A binder at this site on bacterial peptide deformylase faced a problem of mixed chemistry. Acidic side chains, which are costly to strip of water, lay beside nonpolar patches and loops with backbone groups available for hydrogen bonding. All the structures and binding effects described here were predicted by computation, and none was measured.

Target sequence: MSLLNIRVYPDPILKEKIPESNIADEQLIKYFKIMPEIMYDNNGAGLAAPQIGIKERIITLDVGDGLLFMINPIIVEKSKEEETDEEGCLSVPGTYLDIIRSKSVTVEYYDEKLKKRSKKLKELAARAVQHEIDHLNGIIILDRVDRKTRLKAEMEYMDYIKKRY

Starting nanobody (VHH) sequence: EVQLQASGGGLVQAGGSLRLSCAASGSNFLITSWAWYRQSPGKERELVAKSSPRGTEYADSVKGRFTISNDAAKNTVDLQMNSLKPEDTAVYYCNAELAILLARRRSGSNVWGQGTQVTVSS

Folding the sequences together gives this model.
Amino acid sequence: MSLLNIRVYPDPILKEKIPESNIADEQLIKYFKIMPEIMYDNNGAGLAAPQIGIKERIITLDVGDGLLFMINPIIVEKSKEEETDEEGCLSVPGTYLDIIRSKSVTVEYYDEKLKKRSKKLKELAARAVQHEIDHLNGIIILDRVDRKTRLKAEMEYMDYIKKRY
Amino acid sequence: EVQLQASGGGLVQAGGSLRLSCAASGSNFLITSWAWYRQSPGKERELVAKSSPRGTEYADSVKGRFTISNDAAKNTVDLQMNSLKPEDTAVYYCNAELAILLARRRSGSNVWGQGTQVTVSS
């Protein structure tokens, strides 16, 4: 039952573009305690707030370099160099797809102390942050592949979910 | 494809020490937690020690005698076993859980090494 708090496809929240979070809202700080626990309990390298039903532009990441907590993350620069690699997602369990991402990105955001930060991320961290920011924009990995690949993956996913329930 | 290779087992007298090691190999993976399990003849496999972002966890029977440690740069985990007892005799298995974002369809997110025998004589 590790997915009790995780929203899964086709939950409509996963398709919503989340509005900018209000930095003055002190409720945002509570998510710094909640989101990392859920991320780690589910073997996540990242988590976006909509994946747990929260309509805030908040993500967490940990690709082995320590926890990052980002409010209103915005990619301000992307490398031209790209890499295709397999991605899974907590919100599309059992599905793995080849996804193209930029190899490095620069992200501006507010941290858990509501302080503005800018950080260049590479390799695994770049992939992870692009994946999580997609969730804030209502984009999942099924949206990042061609129609034929998507239809096949959806059929396999629905069969996978049926067998589990 | 991610593979785990365990080593360091063998025969030791009661009261002695052994250090088990496990190394992960492959490409484009991220390990989120490590564990050591053991299985004695006629018994179910049991958790011995786990290391994760939430901290370390030990079976009651090994607390204070065994220490789990890992090296993220080398993708290795060790189990230092001190004050060994005949009851610690078992096949020891390392286990790794991979981040779901970077898990591979073929290997999945939960990877097991082959066992290594530890035998503690009186």

Residues were numbered sequentially along each chain, without an antibody scheme. Each design was made from the running best, initially the starting nanobody.

## Design 1: position 105

Isoleucine in place of Arg105, in CDR3, scored far below the starting nanobody. The arginine had lain against target Tyr96 and hydrogen-bonded to its backbone. Isoleucine has no polar side-chain group, which may have mattered, but the variant could not be placed reliably on the target.

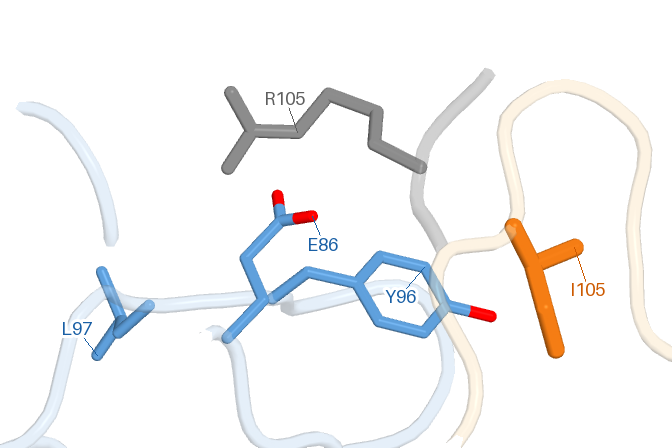
Isoleucine (orange) in place of Arg105 (gray), laid onto the earlier pose, with target Glu86, Tyr96 and Leu97 (blue). The close-ups each come from a single predicted structure, whose polar contacts are dashed; the discussion ignores those that don't recur across predictions.

## Design 2: position 54

Histidine in place of Arg54, in CDR2, left predicted affinity about the same and was not kept. Salt bridges to target Glu37 and Asp41 gave way to a hydrogen bond with Asp41, while binder Arg105 gained a salt bridge to target Glu86. The gain may have offset the loss.

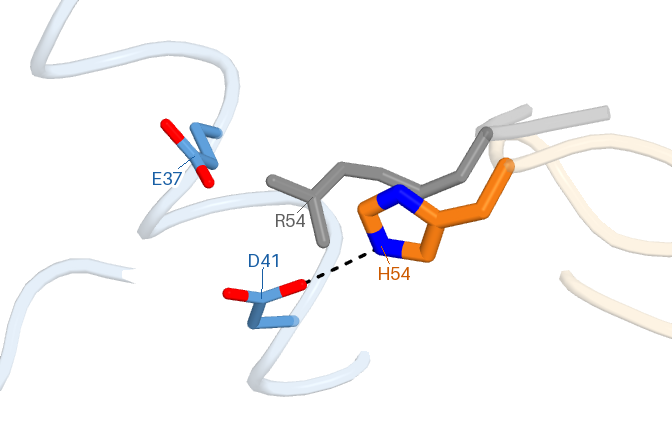
Histidine in place of Arg54, with target Glu37 and Asp41.

## Design 3: position 104

The calculation favored lysine in place of Arg104, in CDR3, and this design became the running best. Lysine preserved the salt bridge to target Asp85 and also settled against Glu86. Its slimmer tip may have fitted this acidic strand more easily while supplying the same charge.

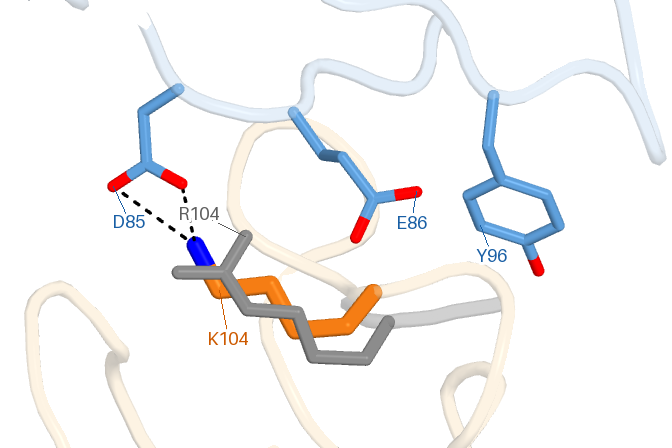
Lysine in place of Arg104, with target Asp85, Glu86 and Tyr96.

## Design 4: position 103

With methionine in place of Ala103, in CDR3, the modelled interaction got weaker. Either residue touched target Tyr96, but binder Glu97 no longer rested against target Asn43, nor binder Lys104 against target Glu86. The longer side chain may have disturbed the surrounding loop, and alanine was retained.

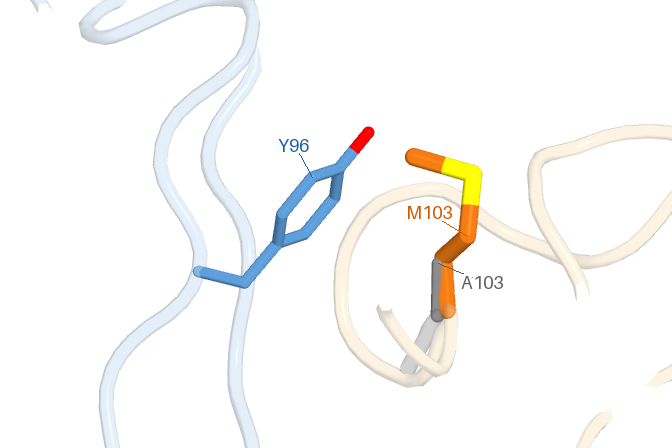
Methionine in place of Ala103, with target Tyr96.

## Design 5: positions 101 and 108

Histidine in place of Leu101 and isoleucine in place of Gly108, both in CDR3, scored far below the running best. The leucine had nestled among target Ala45, Glu87, Ala128 and His131, its backbone hydrogen-bonded to that of Gly88, whereas the glycine had only grazed target Tyr96. No dependable pose emerged. A polar ring may have suited the leucine's pocket poorly, though either mutation could have been responsible.

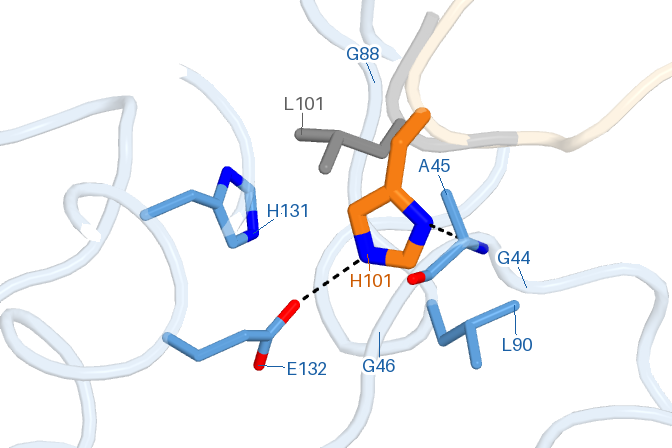
Histidine in place of Leu101, with target residues including Ala45, Gly88, His131 and Glu132.

## Design 6: positions 28 and 101

Predicted affinity was far lower with tryptophan in place of Asn28, in CDR1, and lysine in place of Leu101. In the running best, the asparagine had hydrogen-bonded to target Glu83 and Asp85. The variant's placement was uncertain, so crowding by tryptophan and the cost of burying lysine's charge both remained possible causes.

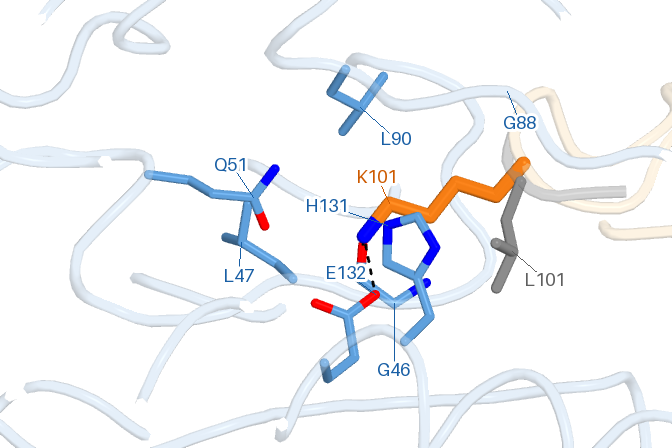
Lysine in place of Leu101, with target residues including Gln51, Gly88, His131 and Glu132.

## Design 7: position 101

Valine in place of Leu101, on its own, was strongly disfavored by the calculation. Leucine's seat between target Ala45 and His131 gave way to an unreliable pose. Valine is also nonpolar but is shorter and branches next to the backbone, which suggested that reach and shape mattered in this pocket.

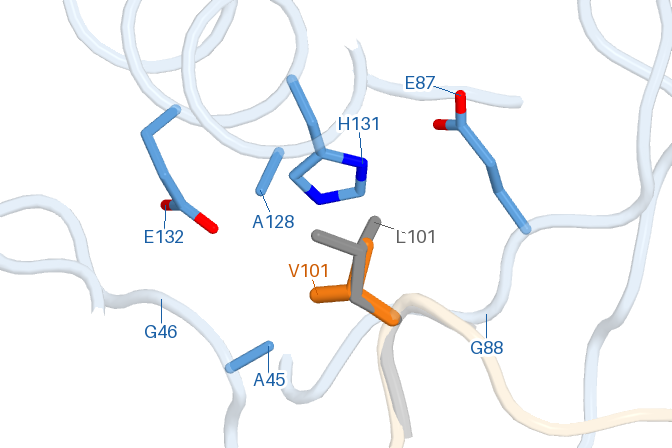
Valine in place of Leu101, with target residues including Ala45, Glu87, Ala128 and His131.

## Design 8: positions 98 and 104

Threonine in place of Leu98 and histidine in place of Lys104, both in CDR3, were together computed to be unfavorable. Position 98 only brushed target Asn43 before and after. Histidine hydrogen-bonded to target Glu86 but lacked lysine's salt bridge to Asp85, and binder Asn28 lost its bond to target Glu83. Histidine is mostly neutral, so the missing charge was a plausible cause, although it was not tested alone.

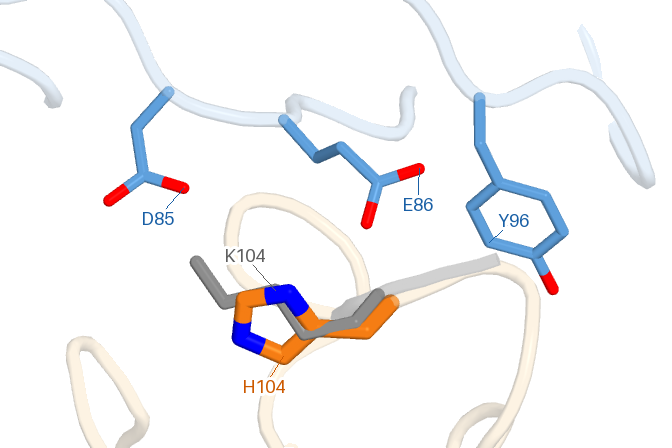
Histidine in place of Lys104, with target Asp85, Glu86 and Tyr96.

## Design 9: positions 99 and 104

The modelled interaction got much weaker with isoleucine in place of Ala99, in CDR3, and methionine in place of Lys104. The alanine had sat against target Ala45, and the lysine had paired with target Asp85. Added bulk, lost charge or both could have been at fault, but there was no trustworthy pose to distinguish them.

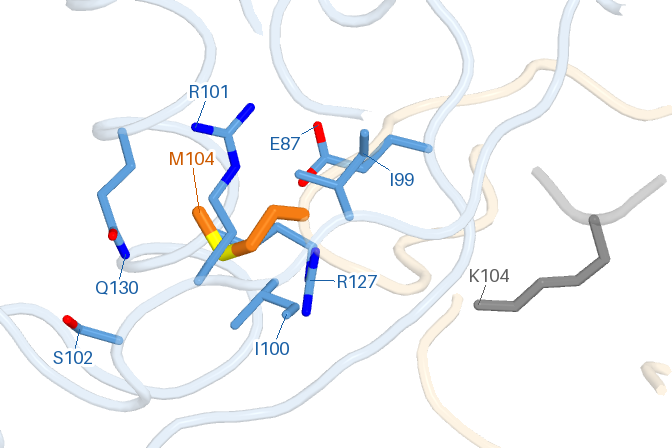
Methionine in place of Lys104, laid onto the earlier pose, with target residues including Glu87, Arg127 and Gln130.

## Design 10: positions 101 and 108

A design with isoleucine in place of Leu101 and valine in place of Gly108 scored far below the running best. Its contacts could not be assigned with confidence. Isoleucine matches leucine in size but branches like valine, so it may have fitted poorly near target His131. Losing the flexible glycine could also have strained the loop.

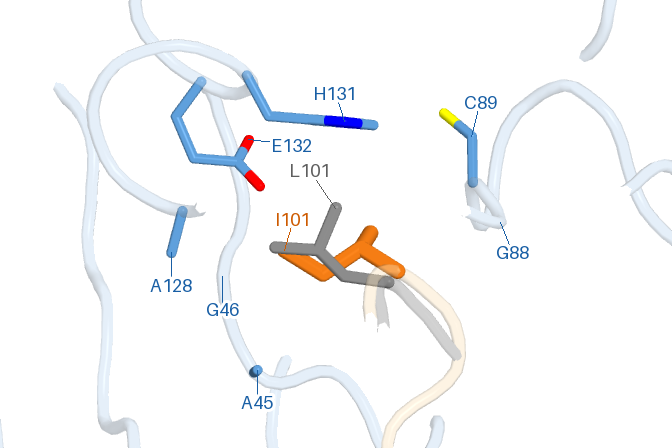
Isoleucine in place of Leu101, with target residues including Ala45, Cys89, Ala128 and His131.

## Design 11: positions 101 and 108

Phenylalanine in place of Leu101, together with tryptophan in place of Gly108, was computed to be highly unfavorable. The binding arrangement was again uncertain. A rigid ring may have been too broad for the leucine's pocket, although the large addition at position 108 could have contributed.

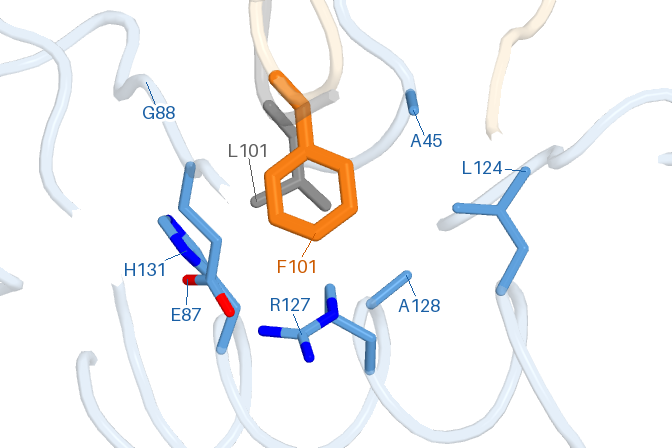
Phenylalanine in place of Leu101, with target residues including Ala45, Leu124, Ala128 and His131.

## Design 12: position 101

Tyrosine in place of Leu101 gave a far lower predicted affinity. The pose shifted, and the tyrosine lay against target Gly88, Cys89, Leu90 and Pro93, without leucine's pocket contacts or backbone hydrogen bond. Binder Leu102 and Arg106 picked up contacts with target Ala128 and Tyr96, but binder Asn28, Thr32 and Ala99 lost theirs with target Glu83, Asn43 and Ala45, respectively. The ring apparently could not be housed where leucine had been.

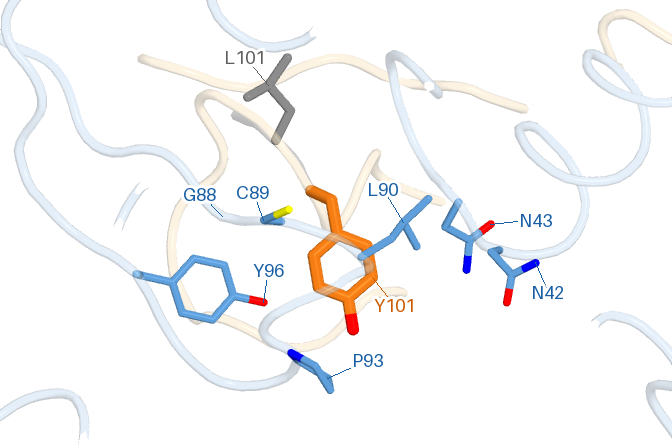
Tyrosine in place of Leu101, with target residues including Gly88, Cys89, Leu90 and Pro93.

## Design 13: position 100

Valine in place of Ile100, in CDR3, scored about level with the running best, which remained design 3. The backbone hydrogen bonds to target Asn43 and Gly88 survived, as did packing against Gly88, Cys89 and Leu90. Packing against Asn43 was lost, along with that of binder Lys104 against target Glu86. The preserved contacts seemed to matter more than isoleucine's extra carbon.

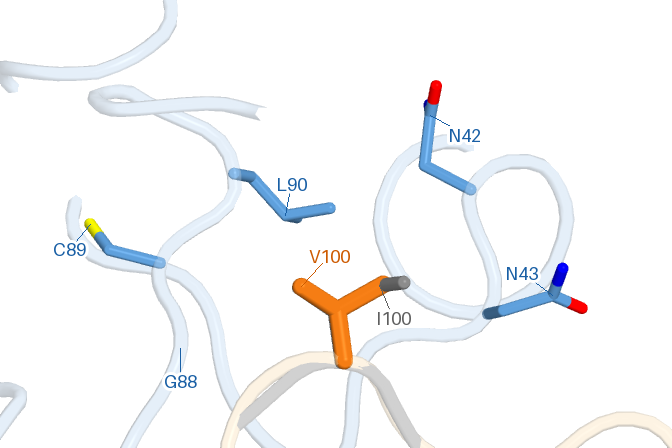
Valine in place of Ile100, with target residues including Asn43, Gly88, Cys89 and Leu90.

## Design 14: positions 97 and 102

With glutamine in place of Glu97 and phenylalanine in place of Leu102, both in CDR3, the modelled interaction got stronger, and both mutations were carried forward. Phenylalanine kept leucine's contacts with target Leu124 and Arg127 and also reached Ala45 and Val63. Glutamine still touched target Asn43 but lacked glutamate's hydrogen bond, and binder Ile100 lost its backbone bond to target Gly88. Wider nonpolar coverage may have outweighed these losses, and removing a negative charge near an acidic target may also have helped.

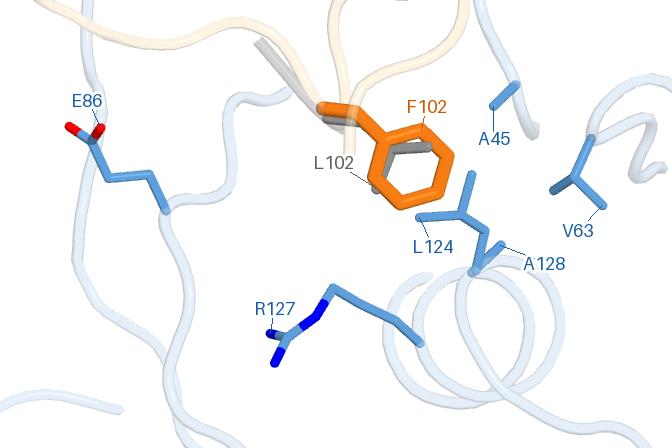
Phenylalanine in place of Leu102, with target residues including Ala45, Val63, Leu124 and Arg127.

## Design 15: positions 53 and 98

Isoleucine in place of Pro53, in CDR2, and valine in place of Leu98 gave a higher predicted affinity and a new running best. Isoleucine leaned on target Tyr40 as proline had, while position 98 went from a glancing contact with target Asn43 to a hydrogen bond through its own backbone. Binder Ala103 gained contact with target Tyr96, and binder Asn28 lost its packing against target Asp85. The loops may have seated better, but neither mutation could be credited separately.

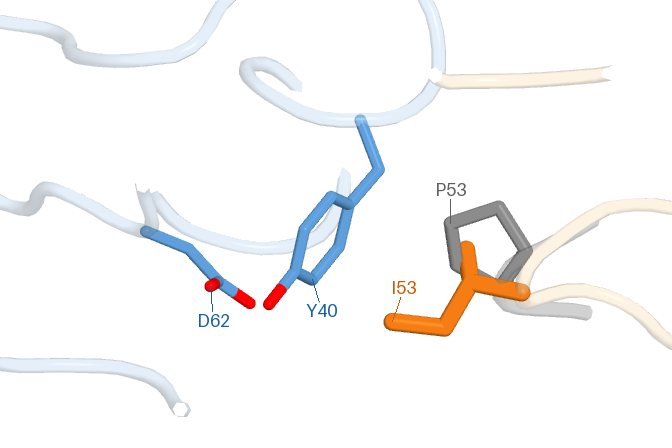
Isoleucine in place of Pro53, with target Tyr40 and Asp62.

## Design 16: positions 28 and 105

The calculation disfavored serine in place of Asn28 combined with leucine in place of Arg105. Serine held the hydrogen bond to target Asp85 but not the one to Glu83. Leucine kept a backbone bond to target Glu86 and still lay against Tyr96, but arginine's bond to the Tyr96 backbone was gone. Either missing polar contact could have explained the decline, and neither mutation was kept.

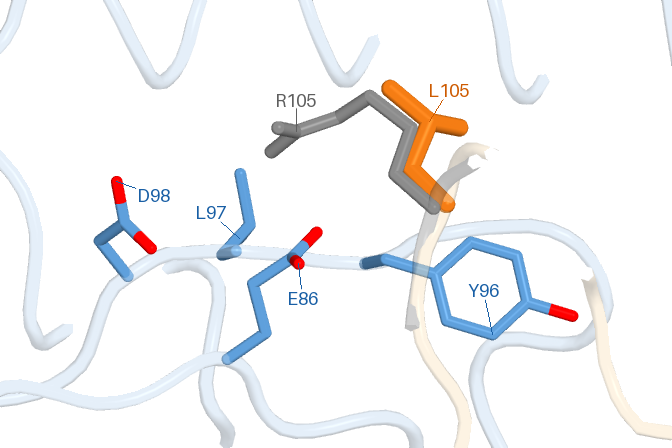
Leucine in place of Arg105, with target Glu86, Tyr96, Leu97 and Asp98.

## What the predictions favored

Design 15 was the overall best and scored far above the starting nanobody. It carried the new residues Ile53, Gln97, Val98, Phe102 and Lys104.

Final sequence: EVQLQASGGGLVQAGGSLRLSCAASGSNFLITSWAWYRQSPGKERELVAKSSIRGTEYADSVKGRFTISNDAAKNTVDLQMNSLKPEDTAVYYCNAQVAILFAKRRSGSNVWGQGTQVTVSS

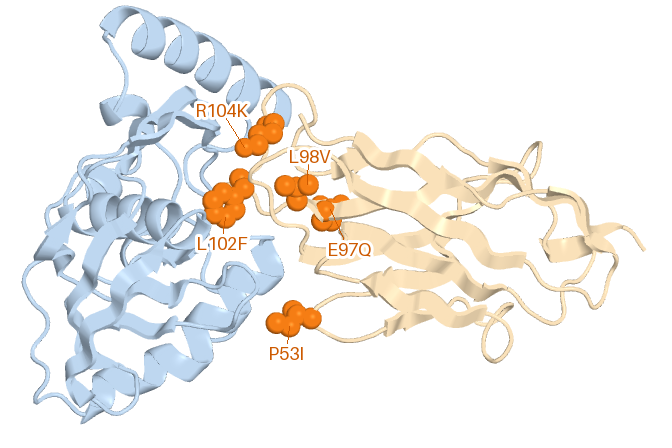
The final complex, with the target pale blue, the binder pale orange and side chains that differ from the start as orange spheres.

The predictions favored an interface carried mainly by CDR3, with leucine at binder position 101 among target Ala45, Glu87, Ala128 and His131. Beside it, position 100 accepted isoleucine or valine, with its backbone bonded to target Asn43. Lysine did best at 104, opposite target Asp85, and arginine at 105, against target Tyr96. Phenylalanine at 102 with neutral glutamine at 97, and nonpolar isoleucine at 53 with valine at 98, were favored as pairs. Outside CDR3, Asn28 and either arginine or histidine at 54 offered polar partners to the target's carboxylates.

The clearest thing to avoid, by these predictions, was replacing binder Leu101, since every design that did so scored far lower, including those with only valine or tyrosine introduced. Methionine at 103 and isoleucine at 105 were also disfavored on their own. Paired mutations argued, less firmly, against removing the charge at 104, replacing Asn28 or enlarging Ala99 and Gly108.